The target is a Ska2 N-terminal domain-containing protein from Cucujiformia.

Target sequence: MKAEMEQAVEDLESKMKQTDERMDTLALQVSNIEDDLFSESGEQVEVNVLLKSVGEVRDNYQNLRKELMEVQDLQKQLSTSLHTQLTLMQTQFKMLKEKLPQPPKKQDGQASGNCRNGSATSDK

Starting binder sequence: MSKKKKKKSKKKNREIARIESELVPMMIPSVAKILKEFDVIESKIKKPLKSGKNSKKLQKSLKEILDELKELKKEIKKILKIIKKIPKLKK

Backbone model:
Amino acid sequence: MKAEMEQAVEDLESKMKQTDERMDTLALQVSNIEDDLFSESGEQVEVNVLLKSVGEVRDNYQNLRKELMEVQDLQKQLSTSLHTQLTLMQTQFKMLKEKLPQPPKKQDGQASGNCRNGSATSDK
Amino acid sequence: MSKKKKKKSKKKNREIARIESELVPMMIPSVAKILKEFDVIESKIKKPLKSGKNSKKLQKSLKEILDELKELKKEIKKILKIIKKIPKLKK
């Protein structure tokens, strides 16, 4: 069941990808400012300083996207591992049922001593 | 200490859900840092805009960039809200 949590993370990644594209647009807009236009203002904003600041934000945002992708990958690995374990348990249970023609008198688990560990799975 | 496999599998499912809900919120400080960096960039643009001594071409460019910064900041704040909501989906 990869329902609510996985879908929310996928929606987050999609929104972050759209935002990354807007950051690219911002960097382009800043790079299109001619340096001499800043110099005429007499005070102020150097295009190179703005480009560096936007580039740093973009790099930090891309690292954030990588962190999210790692979370998504971990989610998929854990979900796959869980599914595999459940399938193996089902297969093992089916194989044990096919071998039950022998009298399963005791569990032979001599160390446990408590033979009543069976289906006492009452806790949910 | 030797538990049944069924009980161990059920604990593993709960641990996976906890790990997922804890990892996404670890992104929150990084998002907050990015928002602060946007505030710095915004200030660097607002100062020359207020001076009114820029050429018309530069004034227009700075205003367009400031508008885009404001929209980006809104989108990142929405992203932060989503990140904060994700761990609550499993409670």

All structures and outcomes here come from computation, and none has been measured in an experiment.

Q: Rate the binder mutations Leu72Gln/Ile79Phe: is the predicted effect helpful, harmful or neutral?

A: Harmful. In the starting design, our first reference, Leu72 lies against target Arg22, Met23 and Leu26, and Ile79 against target Leu12, Lys15, Met16, Thr19 and Tyr61. The variant has no reliable pose. A polar amide may suit the first greasy patch poorly, or a ring may crowd the second.

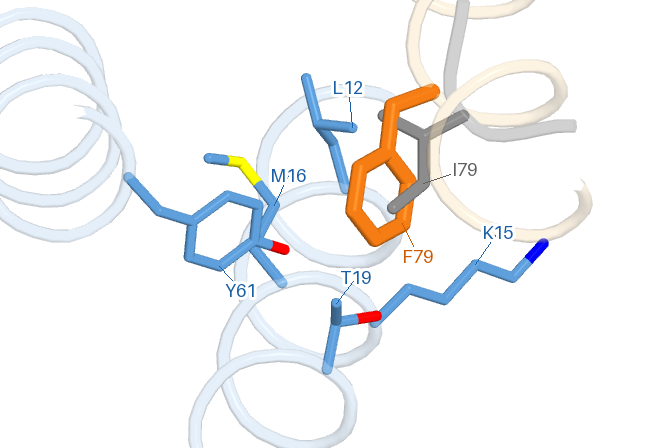
Ile79Phe near target Leu12, Lys15, Met16, Thr19 and Tyr61, with the old side chain gray, the new one orange and target residues blue. Dashes in these pictures mark polar contacts in a single prediction; the text follows the consensus of the predictions, so the two can differ.

Q: Is it correct to say that Glu68Ile/Glu75Gln outperforms the reference in predicted binding?

A: Incorrect; it underperforms. Binder Glu68 forms a salt bridge with target Arg22 and rests on target Leu26, while Glu75 only grazes target Thr19 and Arg22. The new design cannot be placed with confidence. Removing both negative charges near the arginine may be the cost.

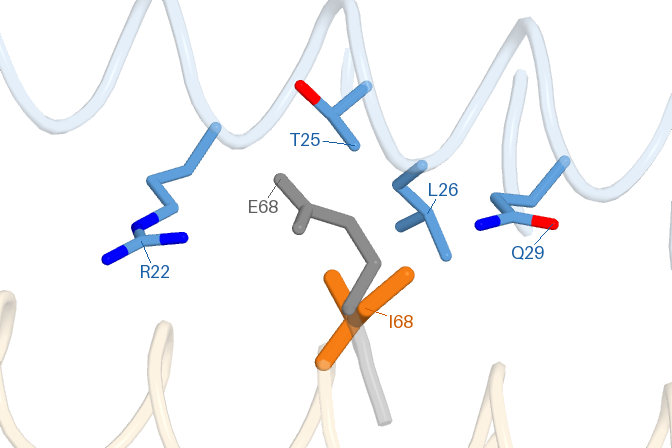
Glu68Ile beside target Arg22, Thr25, Leu26 and Gln29.

Q: Is the target expected to be bound less tightly after Lys7Tyr/Lys12Ile/Ile41Arg?

A: Yes, far less tightly. Binder Lys7 and Lys12 have little or no contact, whereas Ile41 sits against target Ser53 and Val54. No dependable pose emerges. Forcing a long, charged arginine into that contact is the likeliest problem, though it is not tested alone.

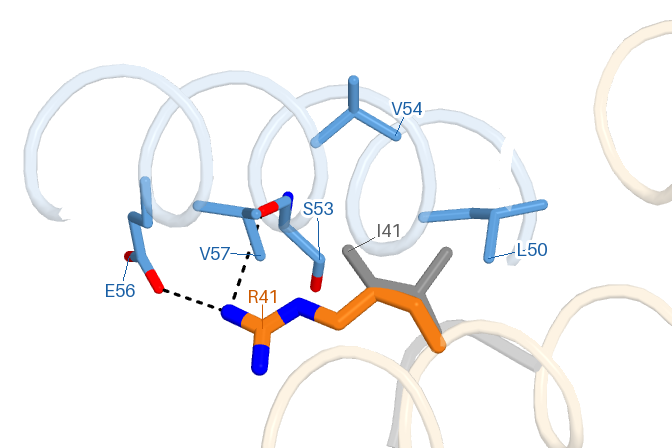
Ile41Arg among target Leu50, Ser53, Val54, Glu56 and Val57.

Q: Rate Ser61Ile: is it predicted to help, hurt or be neutral?

A: Neutral. Binder Ser61 hardly reaches target Ile33, and isoleucine meets both that residue and target Asp36. Elsewhere, binder Ile79 loses touch with target Tyr61, which may offset the gain. The starting design remains the reference.

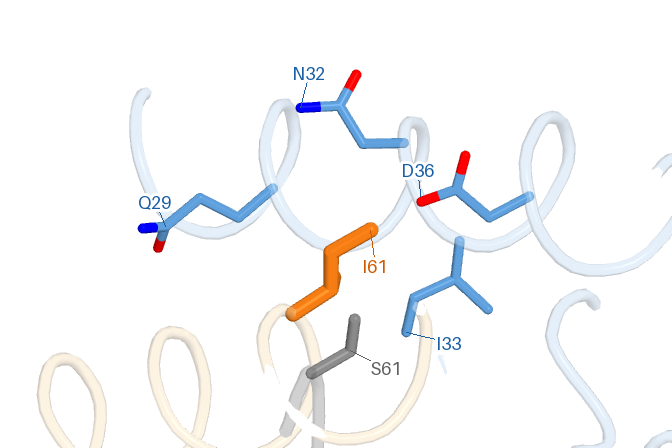
Ser61Ile near target Gln29, Asn32, Ile33 and Asp36.

Q: Is it correct that Pro48Asn beats the reference in modelled binding?

A: Incorrect; it falls short. Binder Pro48 has no consistent contact with the target, yet the asparagine design has no trustworthy pose. The contacts do not explain this result.

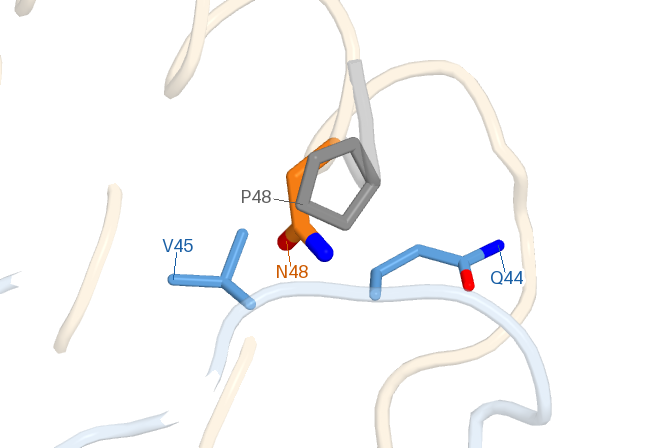
Pro48Asn near target Gln44 and Val45, with the variant laid onto the earlier design's pose.

Q: Is the target predicted to be held less tightly after Phe38Ile/Glu68Gln?

A: Yes, less tightly. Binder Phe38 spans target Met23 and Val57, but isoleucine reaches only Val57. Gln68 trades the salt bridge to target Arg22 for a hydrogen bond and leaves target Leu26, as does binder Leu72. Thinner hydrophobic packing plausibly outweighs the contacts gained early in the binder's first helix.

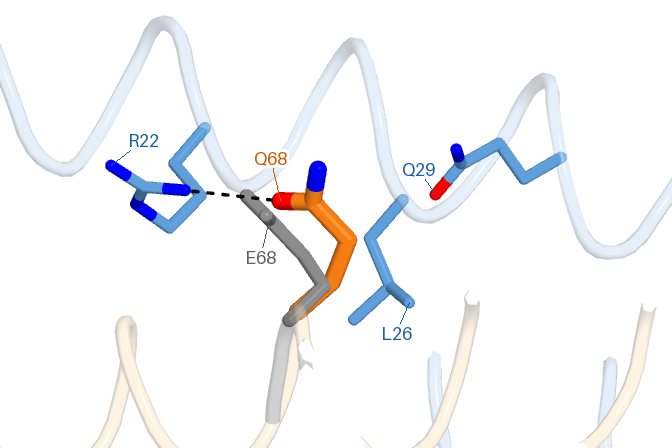
Glu68Gln beside target Arg22, Leu26 and Gln29.

Q: Rate Glu37Gln/Lys44Leu: does it help, hurt or change nothing in the prediction?

A: It helps. Like the glutamate, binder Gln37 touches target Val57 and hydrogen-bonds to target Asn60. Leu44 gives up the lysine's hydrogen bond to target Ser53 but stays against target Val49 and Leu50. Leucine probably suits those nonpolar neighbours better, although shedding the charge at 37 may also contribute. This design becomes the reference.

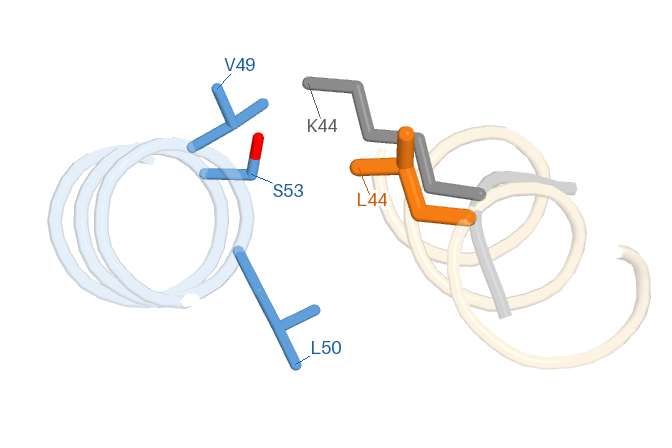
Lys44Leu beside target Val49, Leu50 and Ser53.

Q: Is it correct to expect Ile41Leu/Leu44Lys/Pro48Gln to outperform the reference?

A: Incorrect; it is predicted to bind less well. Binder Leu41 keeps the isoleucine's contacts with target Ser53, Val54 and Val57, and Gln48 meets target Val47 and Leu50 where proline met Val45. The restored Lys44 retains target Leu50 but loses Val49. This fits a preference for leucine at 44, without isolating it.

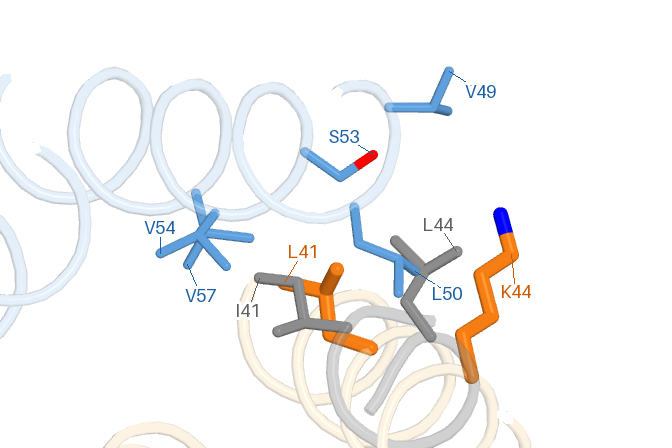
Ile41Leu and Leu44Lys along target Val49, Leu50, Ser53, Val54 and Val57.

Q: Will modelled binding be weaker after Asn13Gln?

A: No, it is about equal. Either amide at binder position 13 rests against target Leu82, so the extra methylene appears to add little.

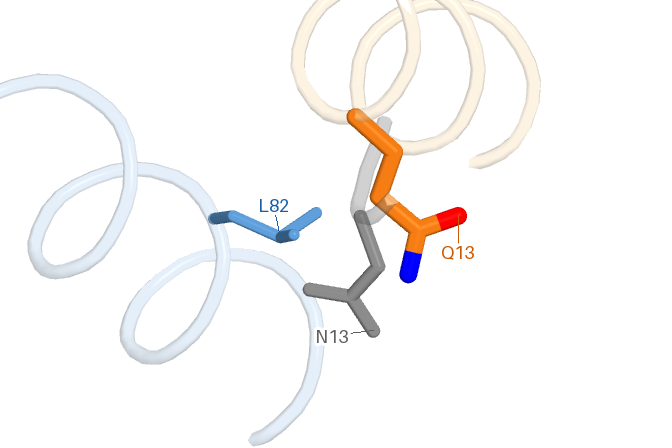
Asn13Gln next to target Leu82.

Q: Rate Ser21Met/Leu72Tyr for predicted binding: helpful, harmful or neutral?

A: Very harmful. Binder Ser21 only brushes target Met5, while Leu72 nestles among target Arg22, Met23 and Leu26. The variant finds no convincing pose. Glutamine and tyrosine at 72 both accompany losses, suggesting a need for a medium-sized aliphatic side chain, though each comes with another mutation.

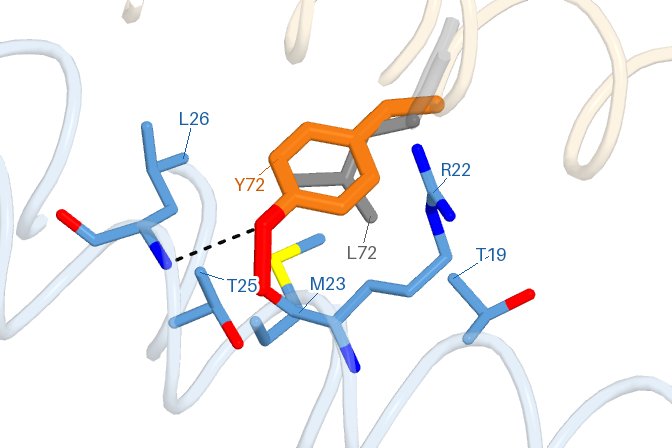
Leu72Tyr among target Thr19, Arg22, Met23, Thr25 and Leu26.

Q: Is it correct to say that Glu68Thr outperforms the reference in computed binding?

A: Correct; it does better. Binder Thr68 gives up the salt bridge but lies against target Arg22 and Leu26 and adds a hydrogen bond to target Gln29. Binder Glu75 takes over the bridge to Arg22 and hydrogen-bonds to target Thr19, while binder Met27 and Ile79 lose some packing.

Threonine seems to offer a useful combination: unlike isoleucine it can hydrogen-bond, and unlike the glutamine tried earlier it keeps hold of target Leu26. This design is the new reference.

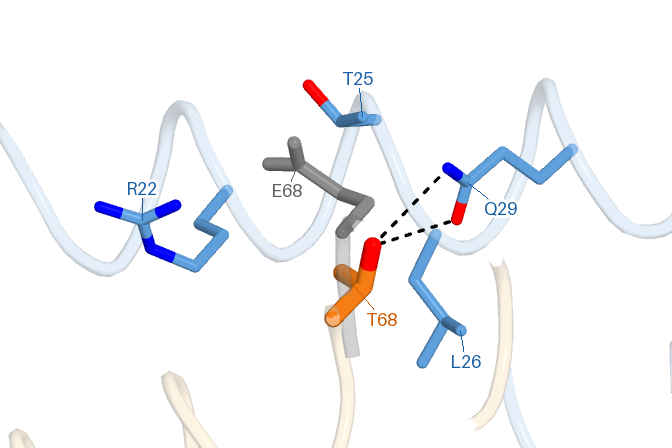
Glu68Thr beside target Arg22, Thr25, Leu26 and Gln29.

Q: Is the target expected to be bound less tightly after Phe38Tyr/Glu71Met/Lys90Pro?

A: No, about as tightly. Binder Tyr38 still bridges target Met23 and Val57, so the ring seems able to do its job with a hydroxyl attached. Met71 leans on target Arg22 as glutamate does, and Pro90 adds a contact with target Glu4. The mutations are not kept.

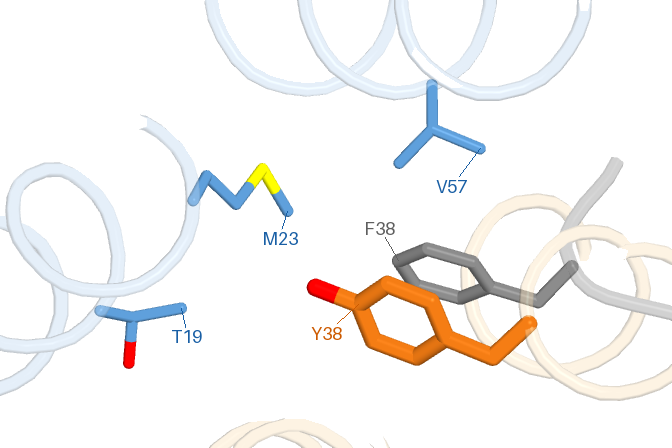
Phe38Tyr near target Thr19, Met23 and Val57.

Q: Rate Leu89Phe: is it computed to help, hurt or be neutral?

A: Neutral. Binder Leu89 touches target Glu4 and Met5, and phenylalanine keeps only Met5. Elsewhere, binder Glu15 picks up target Leu78. This end of the second helix appears to tolerate a ring without profiting from it.

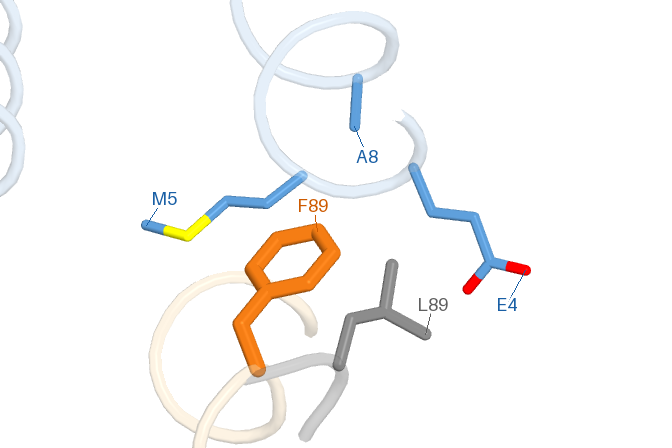
Leu89Phe near target Glu4, Met5 and Ala8.

Q: Is it correct that Lys12Gln/Ile16His improves on the reference's predicted binding?

A: Incorrect; the two are on par. Neither binder position engages the target steadily in the reference. Gln12 now hydrogen-bonds to target Ser81 and touches Leu82, and His16 meets target Leu78. These contacts may be too peripheral to matter.

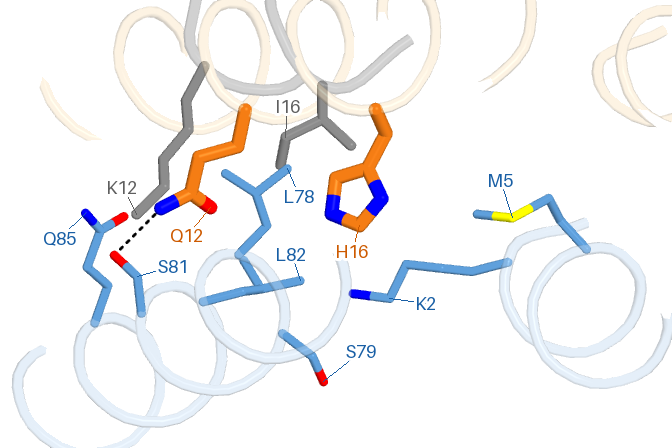
Lys12Gln and Ile16His near target Leu78, Ser81, Leu82 and Gln85, with the old binder laid onto the new pose.

Q: Will the predicted grip on the target loosen after Leu58Phe/Glu64Ser?

A: No, it stays about the same. Binder Phe58 keeps target Leu37 and swaps Val45 for Ile33, and binder Pro48 also loses target Val45. Ser64 hydrogen-bonds to target Gln29, which the glutamate scarcely reaches. Gains and losses seem to cancel.

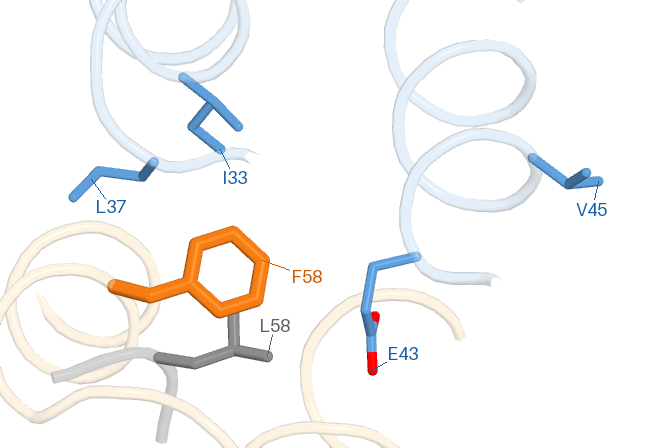
Leu58Phe among target Ile33, Leu37, Glu43 and Val45.

Q: Rate Lys33Glu/Ile86Thr: is the modelled effect helpful, harmful or neutral?

A: Harmful. Binder Lys33 skims target Asn60 and Ile86 rests on target Met5, but neither replacement holds a steady contact. The smaller, polar threonine probably sacrifices useful hydrophobic packing, though the charge reversal at 33 could share responsibility.

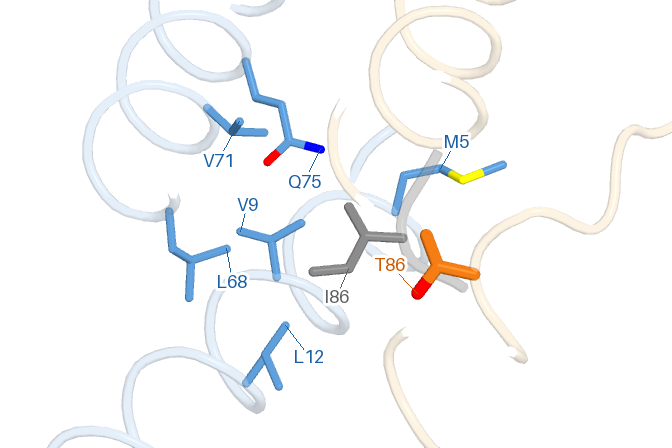
Ile86Thr with target Met5, Val9, Leu12, Leu68, Val71 and Gln75.

Q: Is it correct to expect tighter binding from Lys5Asn/Lys12Gln/Glu71Gln than from the reference?

A: Incorrect; predicted performance is on par. Where the lysines have no lasting partners, binder Asn5 reaches target Met89, and Gln12 touches target Leu82 and hydrogen-bonds to Gln85. Gln71 keeps the glutamate's contact with target Arg22. Again, new contacts early in the first helix bring no evident benefit, and the reference stands.

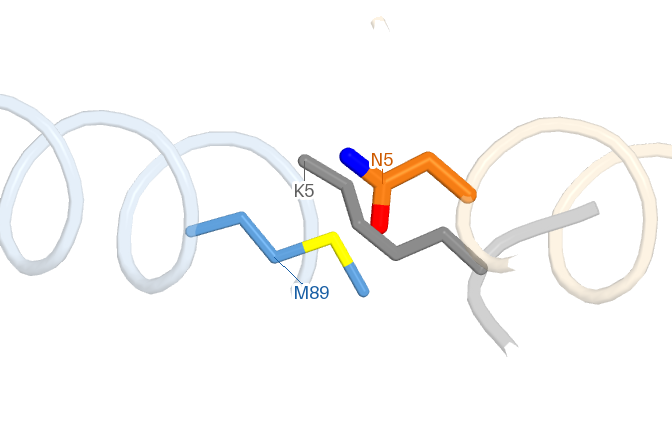
Lys5Asn near target Met89, with the old binder laid onto the new pose.

Q: Is the target predicted to be bound less tightly after Ile45Val/Pro48Met/Ser61Gln?

A: No, more tightly. Binder Val45 preserves the contact with target Leu50, Met48 lies against target Glu46 where proline met Val45, and Gln61 reaches target Ile33, which serine does not steadily touch. The longer side chains may fill out this end of the interface, but no single mutation can take the credit, especially as isoleucine at 61 also reaches target Ile33 with no net gain. All three pass into the new reference.

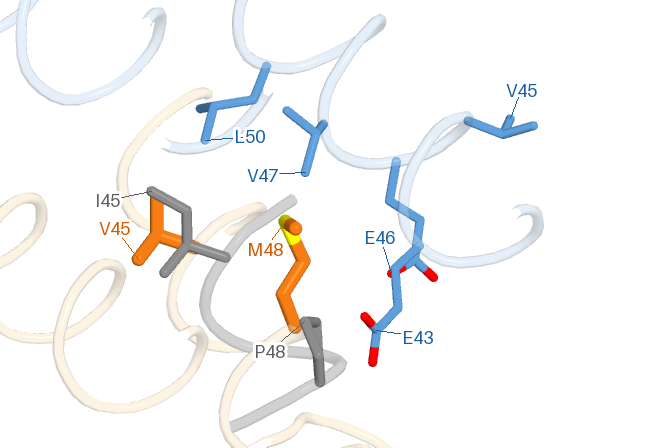
Pro48Met and Ile45Val near target Glu43, Val45, Glu46, Val47 and Leu50.

Q: Rate Phe38Tyr/Ile65Phe: is it predicted to help, hurt or be neutral?

A: It hurts greatly. Binder Tyr38 keeps target Met23 and Val57. Phe65 retains the isoleucine's contacts with target Gln29, Val30 and Ile33 and also reaches target Leu26, Leu50 and Val54, while binder Ile76 loses target Thr19. Because Tyr38 appears earlier in a neutral design, suspicion falls on Phe65. Its ring may wedge too much bulk between the target's helices, so touching more residues need not mean a better fit.

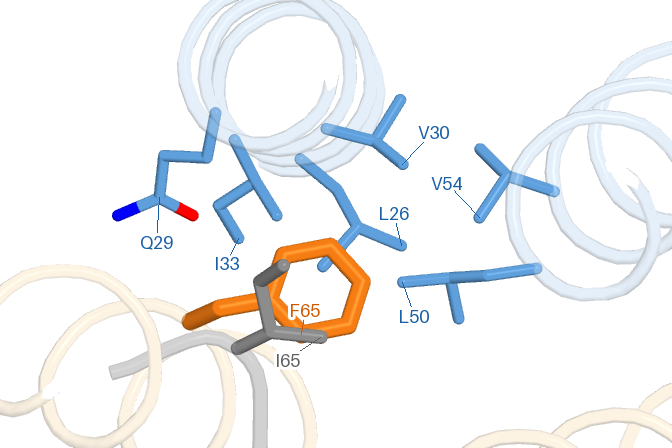
Ile65Phe among target Leu26, Gln29, Val30, Ile33, Leu50 and Val54.

The best design overall carries Glu37Gln/Lys44Leu/Ile45Val/Pro48Met/Ser61Gln/Glu68Thr. It is predicted to bind far better than the starting design, and its interface is modelled with confidence.

Final binder sequence: MSKKKKKKSKKKNREIARIESELVPMMIPSVAKILKQFDVIESLVKKMLKSGKNSKKLQKQLKEILDTLKELKKEIKKILKIIKKIPKLKK

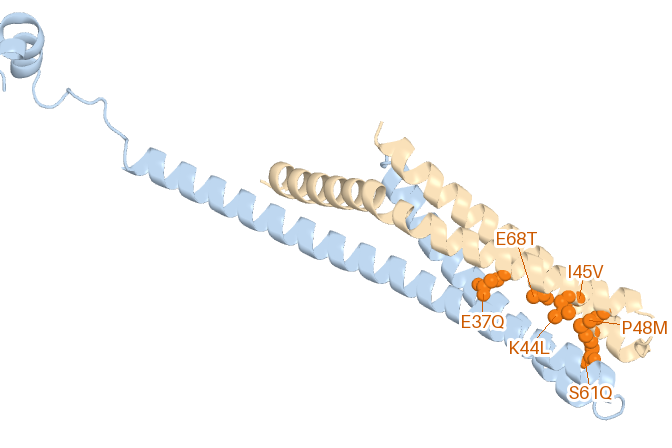
The whole final complex, with the target pale blue, the binder pale orange and the side chains that differ from the start as orange spheres.

For this target, the predictions favor a long hydrophobic stripe on each of two binder helices. On the first, Leu23, Met27, Val31 and Ile34 cover the target from Val71 to Asn60, although these positions are never varied. They continue into an aromatic ring at 38 spanning target Met23 and Val57, and aliphatic side chains at 41, 44 and 45 against the target stretch from Val49 to Val57. On the second helix, the favored designs keep medium-sized aliphatic residues: Ile65 against target Val30 and Ile33, Leu72 against target Met23 and Leu26, Ile79 against target Leu12 and Met16, and Ile86 against target Met5.

Alongside these stripes, the predictions favor well-placed polar groups. Binder Gln37 pairs with target Asn60, Thr68 with target Gln29, and Glu75 with target Arg22 and Thr19. Thr68 is the only improvement shown by a lone mutation, while Met48 and Gln61 are favored as a set with Val45.

The predictions disfavor asparagine at binder position 48 and, on evidence from combined mutations, rings at 65, 72 and 79, charges at 41 and 44, polar replacements at 72 and 86, and loss of the ring at 38. Extra contacts near either end of the binder chain appear to offer little.